Our target is a putative transcriptional regulator: MSEMSENGRCEDLVADCRLRAATDLFAHTWDPVVLAALRPGPRRRHELRVVIGGMSDKVLTEALRRLGSHGLVARRPVAQAPTRIEYALTALGESLVDGPMRALGDWITEHGDELLDGQDNPAETRHRPTTV

We start from this nanobody, numbered straight along its chain: QVQLVESGGGLVQAGGSLRLSCAASGFFFFAYVMGWYRQAPGKQRELVAAINLGGDAAYADFVKGRFTISRGNAKNTVYLQMNSLSVEDTAVYYCATLDNFDIDNNEAEYWGQGTQVTVSS

The two are predicted to dock like this:
Amino acid sequence: MSEMSENGRCEDLVADCRLRAATDLFAHTWDPVVLAALRPGPRRRHELRVVIGGMSDKVLTEALRRLGSHGLVARRPVAQAPTRIEYALTALGESLVDGPMRALGDWITEHGDELLDGQDNPAETRHRPTTV
Amino acid sequence: QVQLVESGGGLVQAGGSLRLSCAASGFFFFAYVMGWYRQAPGKQRELVAAINLGGDAAYADFVKGRFTISRGNAKNTVYLQMNSLSVEDTAVYYCATLDNFDIDNNEAEYWGQGTQVTVSS
């Protein structure tokens, strides 16, 4: 009982703390999108905004801060232009994208219609090609 | 095994419409900018349209508002709606992943086998 809160570790409530950490990664809708956009390789801030689309500077800043705090994204100077900053997935970030996120994407591909039929999800009620 | 499989091509009269589809598998589709290229006989491949992760689209100047690119992320599929087709649009159309969302400065990493579009006068 006494170890967890004093040292901030999940030793006593391992399943609860680990489950909460995992669900926090998806609490902000743009965080997985930023992770995905970095899978092909490092990108500067402007490149991330252009590749992702539809995201304000403020939203991107907060997403990068959270992802950095989880050790999923590294911020580093560009080798031949040290005043320029690029963002890259860490090894942990790559494992998250290639494993659980890819698996979720595959599952949605197979079962998305079933899921949306059961919930009447607005994201799929627009059959016009202008909304994705 | 990255796979991009185009469909929806065929023969159509000038002024007509076609909708191309590209089914993607073997990679994390959501992470990629997607595009359509075309190659007419005796010409180099040229980018027709690109779509970023958030659904913003960019088009080559020759499209002139006639084509619409879209993506169905739940189905890992990219679409190209082509309207007001002319004989000059006759080409093999290729689905591709792109390294960047810049119509003038990009490179395709993976390609489909292509689907033929033939516009008769």
């Amino acid at each position: 009982m006494s170890e967890m809160s004093e040292n901030g570790r999940c030793e006593d409530l391992v399943a609860d703390c680990r489950l909460r950490a995992a669900t926090d990664l998806f609490a902000h809708t743009w965080d997985p999108v930023v992770l995905a956009a970095l899978r092909p390789g490092p990108r500067r801030r402007h490149e991330l905004r252009v590749v992702i689309g539809g995201m304000s500077d403020k939203v991107l800043t907060e997403a990068l801060r959270r992802l950095g705090s989880h050790g999923l994204v590294a911020r580093r100077p560009v080798a031949q232009a040290p005043t320029r900053i690029e963002y890259a997935l860490t090894a942990l970030g790559e494992s998250l994208v290639d494993g659980p996120m890819r698996a979720l994407g595959d599952w949605i591909t197979e079962h998305g219609d079933e899921l949306l039929d059961g919930q009447d999800n607005p994201a799929e009620t627009r059959h016009r090609p202008t909304t994705v | 095994q990255v796979q991009l499989v185009e469909s929806g091509g065929g023969l159509v009269q000038a002024g007509g419409s076609l909708r191309l589809s590209c089914a993607a598998s073997g990679f994390f589709f959501f992470a990629y900018v997607m595009g359509w290229y075309r190659q007419a006989p005796g010409k180099q491949r040229e980018l027709v349209a690109a779509i970023n992760l958030g659904g913003d689209a960019a088009y080559a100047d020759f499209v002139k508002g006639r084509f619409t690119i879209s993506r169905g992320n739940a189905k890992n599929t990219v679409y190209l709606q082509m309207n007001s087709l002319s004989v000059e649009d006759t080409a093999v159309y290729y689905c591709a992943t792109l390294d960047n969302f810049d119509i003038d400065n990009n490179e395709a990493e993976y390609w489909g086998q292509g689907t033929q579009v033939t516009v008769s006068s």

Every structure and every change in binding here is a prediction, not a measurement.

The first candidate carries L53P, in the binder's CDR2. Against the starting design, the predicted advantage in binding goes to the variant. Leucine rests against target V51 and I52, with a backbone hydrogen bond to V51. Proline, which has no backbone NH to donate, gives up that bond and sits against target V33 and I52. The pose shifts, and binder S25, F28 and A31 pick up target T109, P32 and V33, respectively. A compact ring may let the whole nanobody seat better. This becomes our baseline, the design to beat.

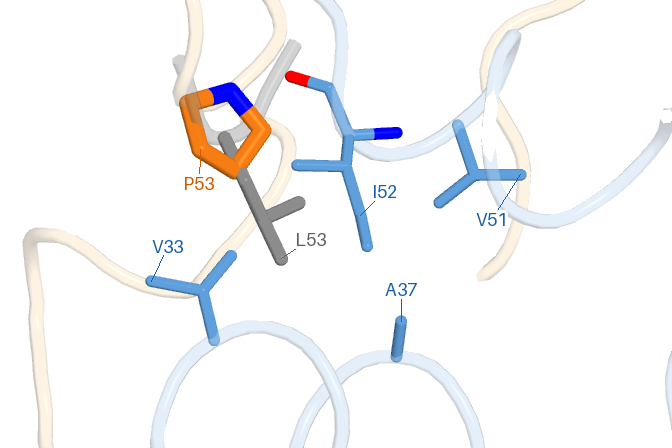
L53P beside target V33, A37, V51 and I52, with the old side chain gray, the new one orange and the target blue. Each close-up shows one of several predicted models, with close polar atoms joined by dashes; a bond that most other predictions lack is treated as absent in the text.

Next we pair F28L in CDR1 with E109M in CDR3. The modelled engagement with the target intensifies. Leucine lets go of target P32 but keeps phenylalanine's place against M101, L104 and G105, a nonpolar patch that suits it. Methionine trades a salt bridge with target R39 for a glancing touch on P40. Among other rearrangements, binder N100 gains a hydrogen bond to target R43. We can't credit either swap alone, and both join the baseline.

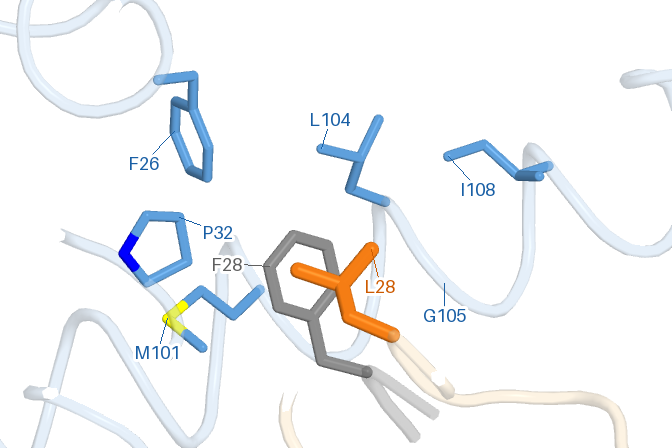
F28L among target F26, P32, M101, L104, G105 and I108.

Now take G26P in CDR1 with D99L in CDR3. Together they appear highly detrimental to predicted binding. Leucine keeps aspartate's contacts with target P40 and R43. Proline replaces glycine's backbone hydrogen bond to target T109 with packing against I108 and T109, and binder L28 leaves its nonpolar patch. A stiffened CDR1 could be responsible, though the swaps aren't separated. We keep neither.

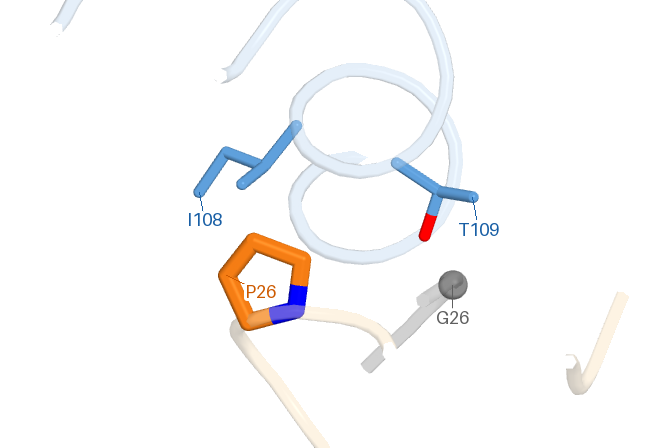
G26P near target I108 and T109, with the old binder laid onto the new pose.

What about F101L, in CDR3? The computed advantage lies with the baseline, by a wide margin. Phenylalanine lies against target V50 and V51, whereas the leucine variant can't be placed reliably, so we have no new contacts to read. Perhaps those valines need the broad face of the ring.

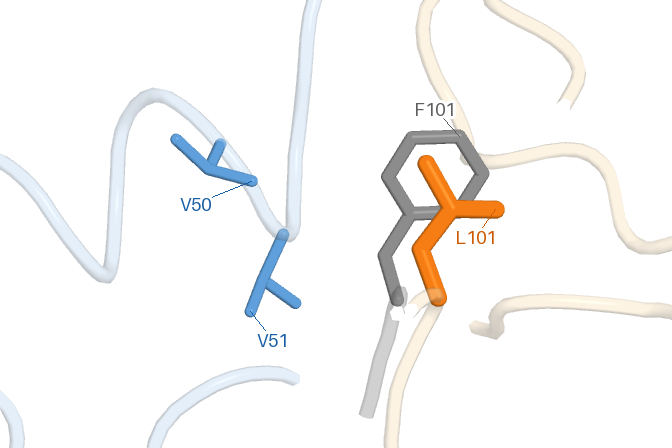
F101L by target V50 and V51, with the variant laid onto the earlier design's pose.

The next candidate combines A31G in CDR1 with G54A in CDR2. Its engagement is predicted to fade sharply. In the baseline, binder A31 touches target V33, and binder G54 makes a backbone hydrogen bond with target I52. One swap removes a methyl group and the other adds one, but without a trustworthy pose we can't say which matters. The baseline stands.

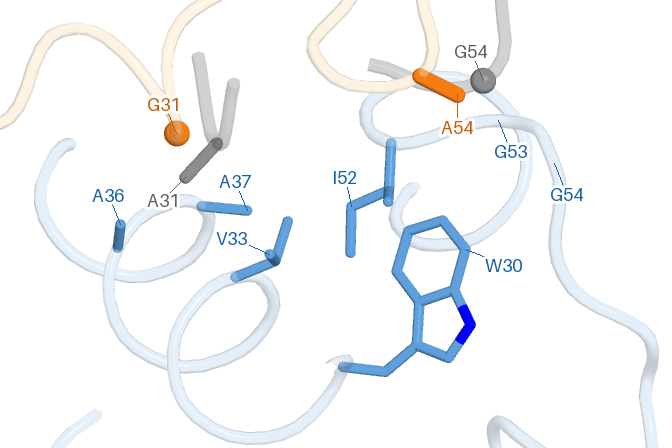
A31G and G54A amid target W30, V33, A36, I52 and G53.

We turn to D99E, in CDR3. It appears beneficial to computed binding. Glutamate keeps the negative charge and adds a carbon of reach, yet like aspartate it leans on target P40 and bonds through its backbone to R43. Elsewhere, binder Q1 loses a hydrogen bond to target D106. The contacts don't explain the gain, but E99 enters the baseline.

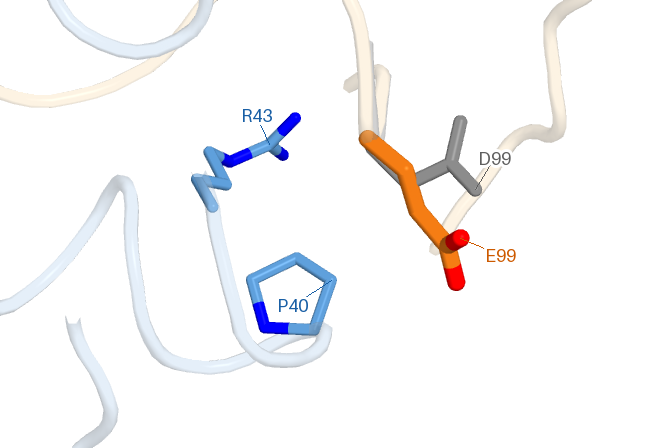
D99E next to target P40 and R43.

Then comes F101W. Here the prediction strongly favors the baseline. Phenylalanine now touches target V50, while tryptophan reaches both V50 and V51. So touching more of the target needn't help. With leucine also faring poorly, this site probably selects for shape as well as hydrophobicity.

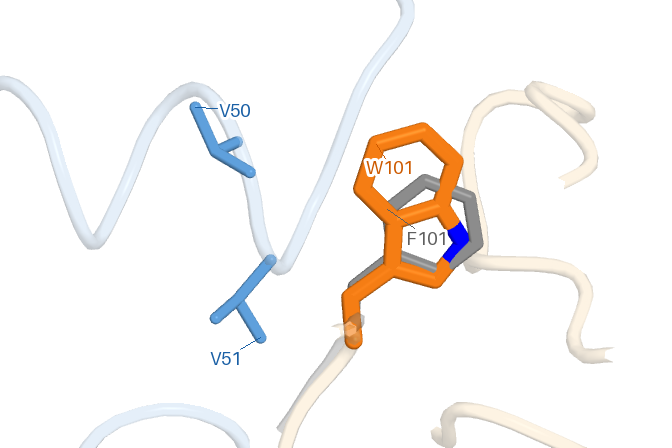
F101W alongside target V50 and V51.

Now consider G54A by itself. The variant's modelled engagement fades. The backbone hydrogen bond with target I52 survives, and the new methyl group meets target G53. Glycine can adopt backbone angles that other residues find costly, and this part of CDR2 may depend on that freedom. The earlier pairing with A31G fell further, hinting that binder A31 matters too, although the baseline has changed since.

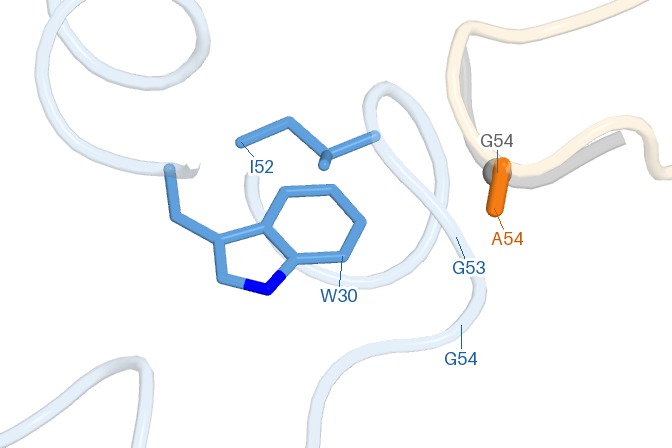
Binder G54A facing target W30, I52, G53 and G54.

At the same position, G54S appears detrimental to predicted binding. Serine keeps glycine's bond with target I52 and adds hydrogen bonds to the backbone of target I52, G53 and G54. Those may not repay the cost of taking polar groups out of water. Since alanine loses too, the simpler inference is that this position prefers no side chain. Glycine stays.

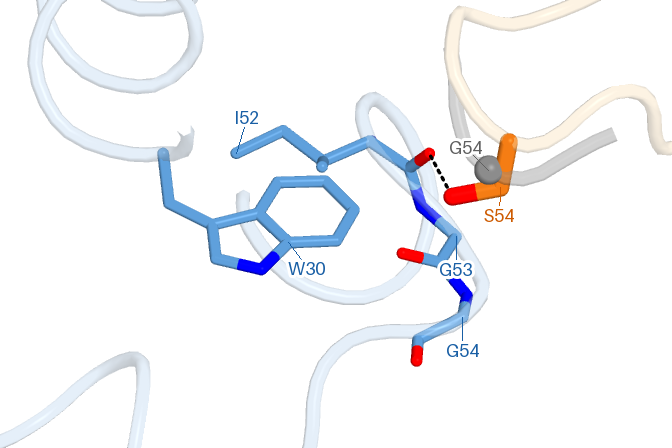
Binder G54S facing target W30, I52, G53 and G54.

Our next candidate joins A31H with P53M. In predicted binding, the baseline comes out far ahead. Histidine meets target A36, where alanine met V33. Methionine also leaves target V33, spreading over A37, V51 and I52 and restoring the backbone bond to V51 that leucine had. Meanwhile binder S25 loses target T109, and binder L28 loses M101 and L104. The added bulk may unseat CDR1, though we can't divide the blame.

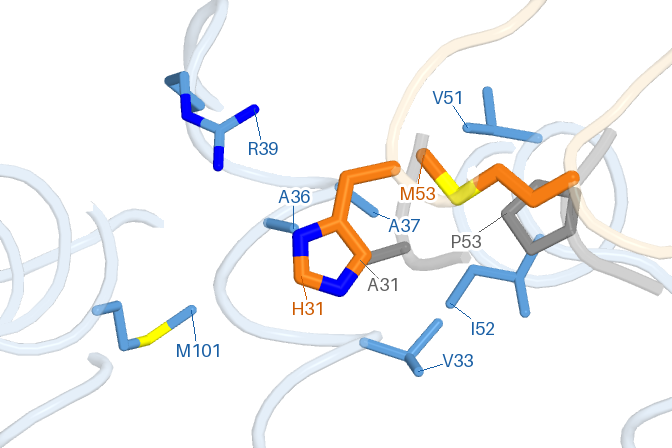
A31H and P53M among target V33, A36, A37, V51 and I52.

Suppose we make just P53F. Engagement is expected to fall steeply. Phenylalanine keeps proline's partners, target V33 and I52, and adds A37, V51 and the backbone bond to V51. But again binder S25 comes off target T109, and binder L28 off M101 and L104. A larger residue here seems to buy local contact at the expense of another part of the interface.

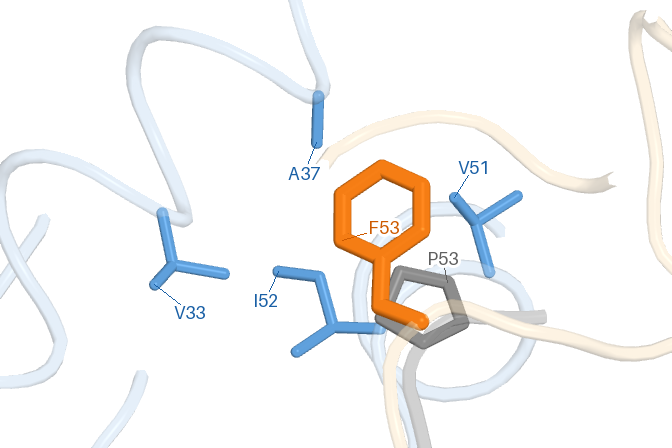
P53F against target V33, A37, V51 and I52.

Back in CDR1, we have A31M. It appears very harmful to modelled binding. Alanine touches only target V33, while methionine extends to P32, A36 and M101 as well. Those are reasonable partners for a nonpolar chain, so the contacts alone don't account for the loss. Possibly a space that suits a methyl group takes methionine only with strain.

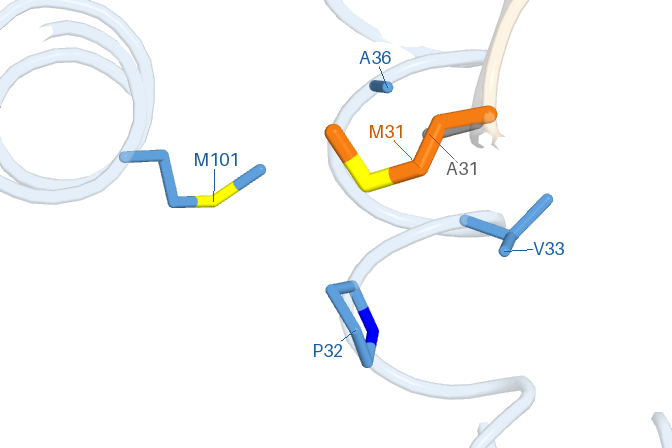
A31M amid target P32, V33, A36 and M101.

Next is P53W. The computed advantage is heavily with the baseline. Tryptophan retains target V33 and I52, reaches W30 and forms a backbone bond with I52. CDR1 rearranges: binder F27 gains target M101 and G105, but L28 loses target L104 and G105, and F30 loses target P32. Once more, bulk at position 53 seems to disturb the neighboring loop.

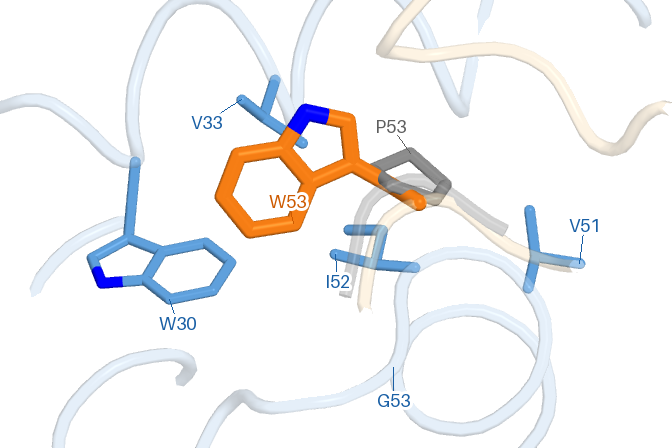
P53W beside target W30, V33, V51, I52 and G53.

With F27Q, in CDR1, predicted engagement weakens. Phenylalanine only grazes target G105 and D106, and glutamine just brushes G105. However, the adjacent binder L28 loses its own contact with G105. The ring may help hold the loop in shape while hardly touching the target itself, and we keep it.

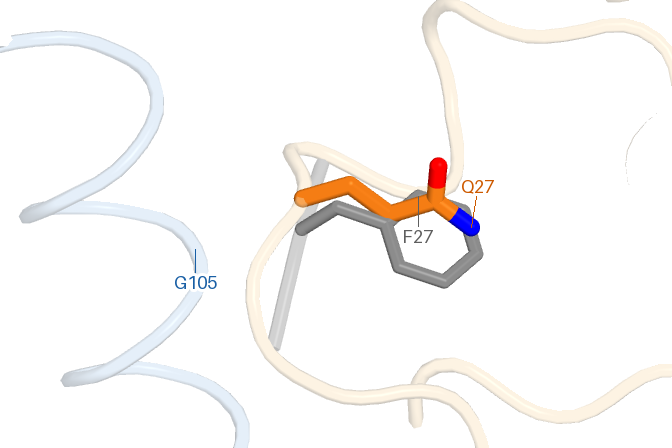
F27Q near target G105.

Now pair E99Q with F101L, both in CDR3. The combination appears severely detrimental to computed binding. Glutamine drops the charge but keeps the contacts with target P40 and R43. Leucine scarcely reaches target V50, where phenylalanine rested, and binder N100 loses its hydrogen bond to R43. F101L did badly alone on an earlier baseline, so it is the likelier cause, and the effect of E99Q remains unknown.

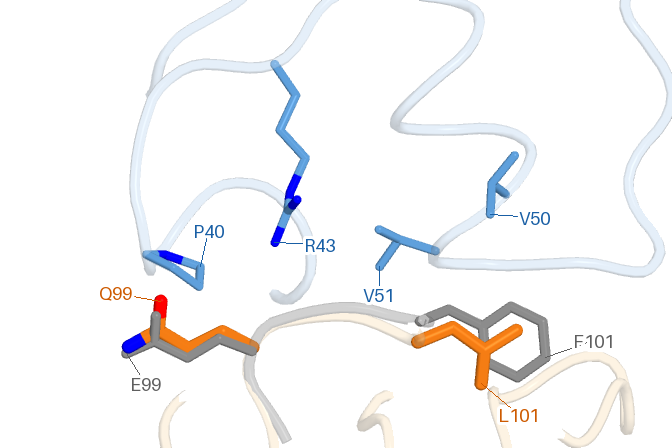
E99Q and F101L with target P40, R43, V50 and V51.

Between those positions lies N100F. The predicted advantage goes decisively to the baseline. Asparagine hydrogen-bonds to target R43, while phenylalanine, whose side chain has no such polar group, merely skims R43 and V51. The swap seems to surrender a specific bond for very little packing.

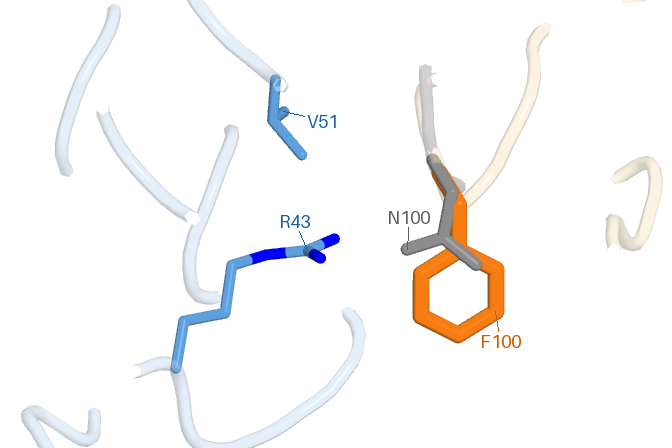
N100F close to target R43 and V51.

Our best design overall therefore carries F28L, L53P, D99E and E109M. It is predicted to bind far better than the start, with a confidently modelled interface, and its sequence is: QVQLVESGGGLVQAGGSLRLSCAASGFLFFAYVMGWYRQAPGKQRELVAAINPGGDAAYADFVKGRFTISRGNAKNTVYLQMNSLSVEDTAVYYCATLENFDIDNNEAMYWGQGTQVTVSS

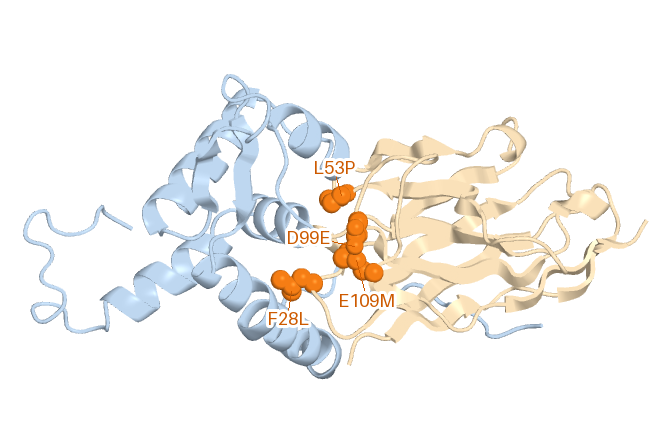
The whole final complex, with the target pale blue, the binder pale orange and the side chains that differ from the start as orange spheres.

So what does this target want? In CDR2, the predictions favor a compact proline at 53 against target V33 and I52, flanked by N52 and G54, which bond to the target's backbone. In CDR1, they favor alanine at 31, phenylalanine at 27, and a nonpolar residue at 28 resting on target M101, L104 and G105. In CDR3, they favor glutamate over aspartate at 99 beside target P40, asparagine at 100 for target R43, and phenylalanine at 101 on target V50.

They argue against bulk at binder positions 31 and 53, even a small side chain at 54, and resizing the residue at 101, and they cast doubt on proline at 26. Above all, they favor keeping the loops seated together over adding contacts at any one position.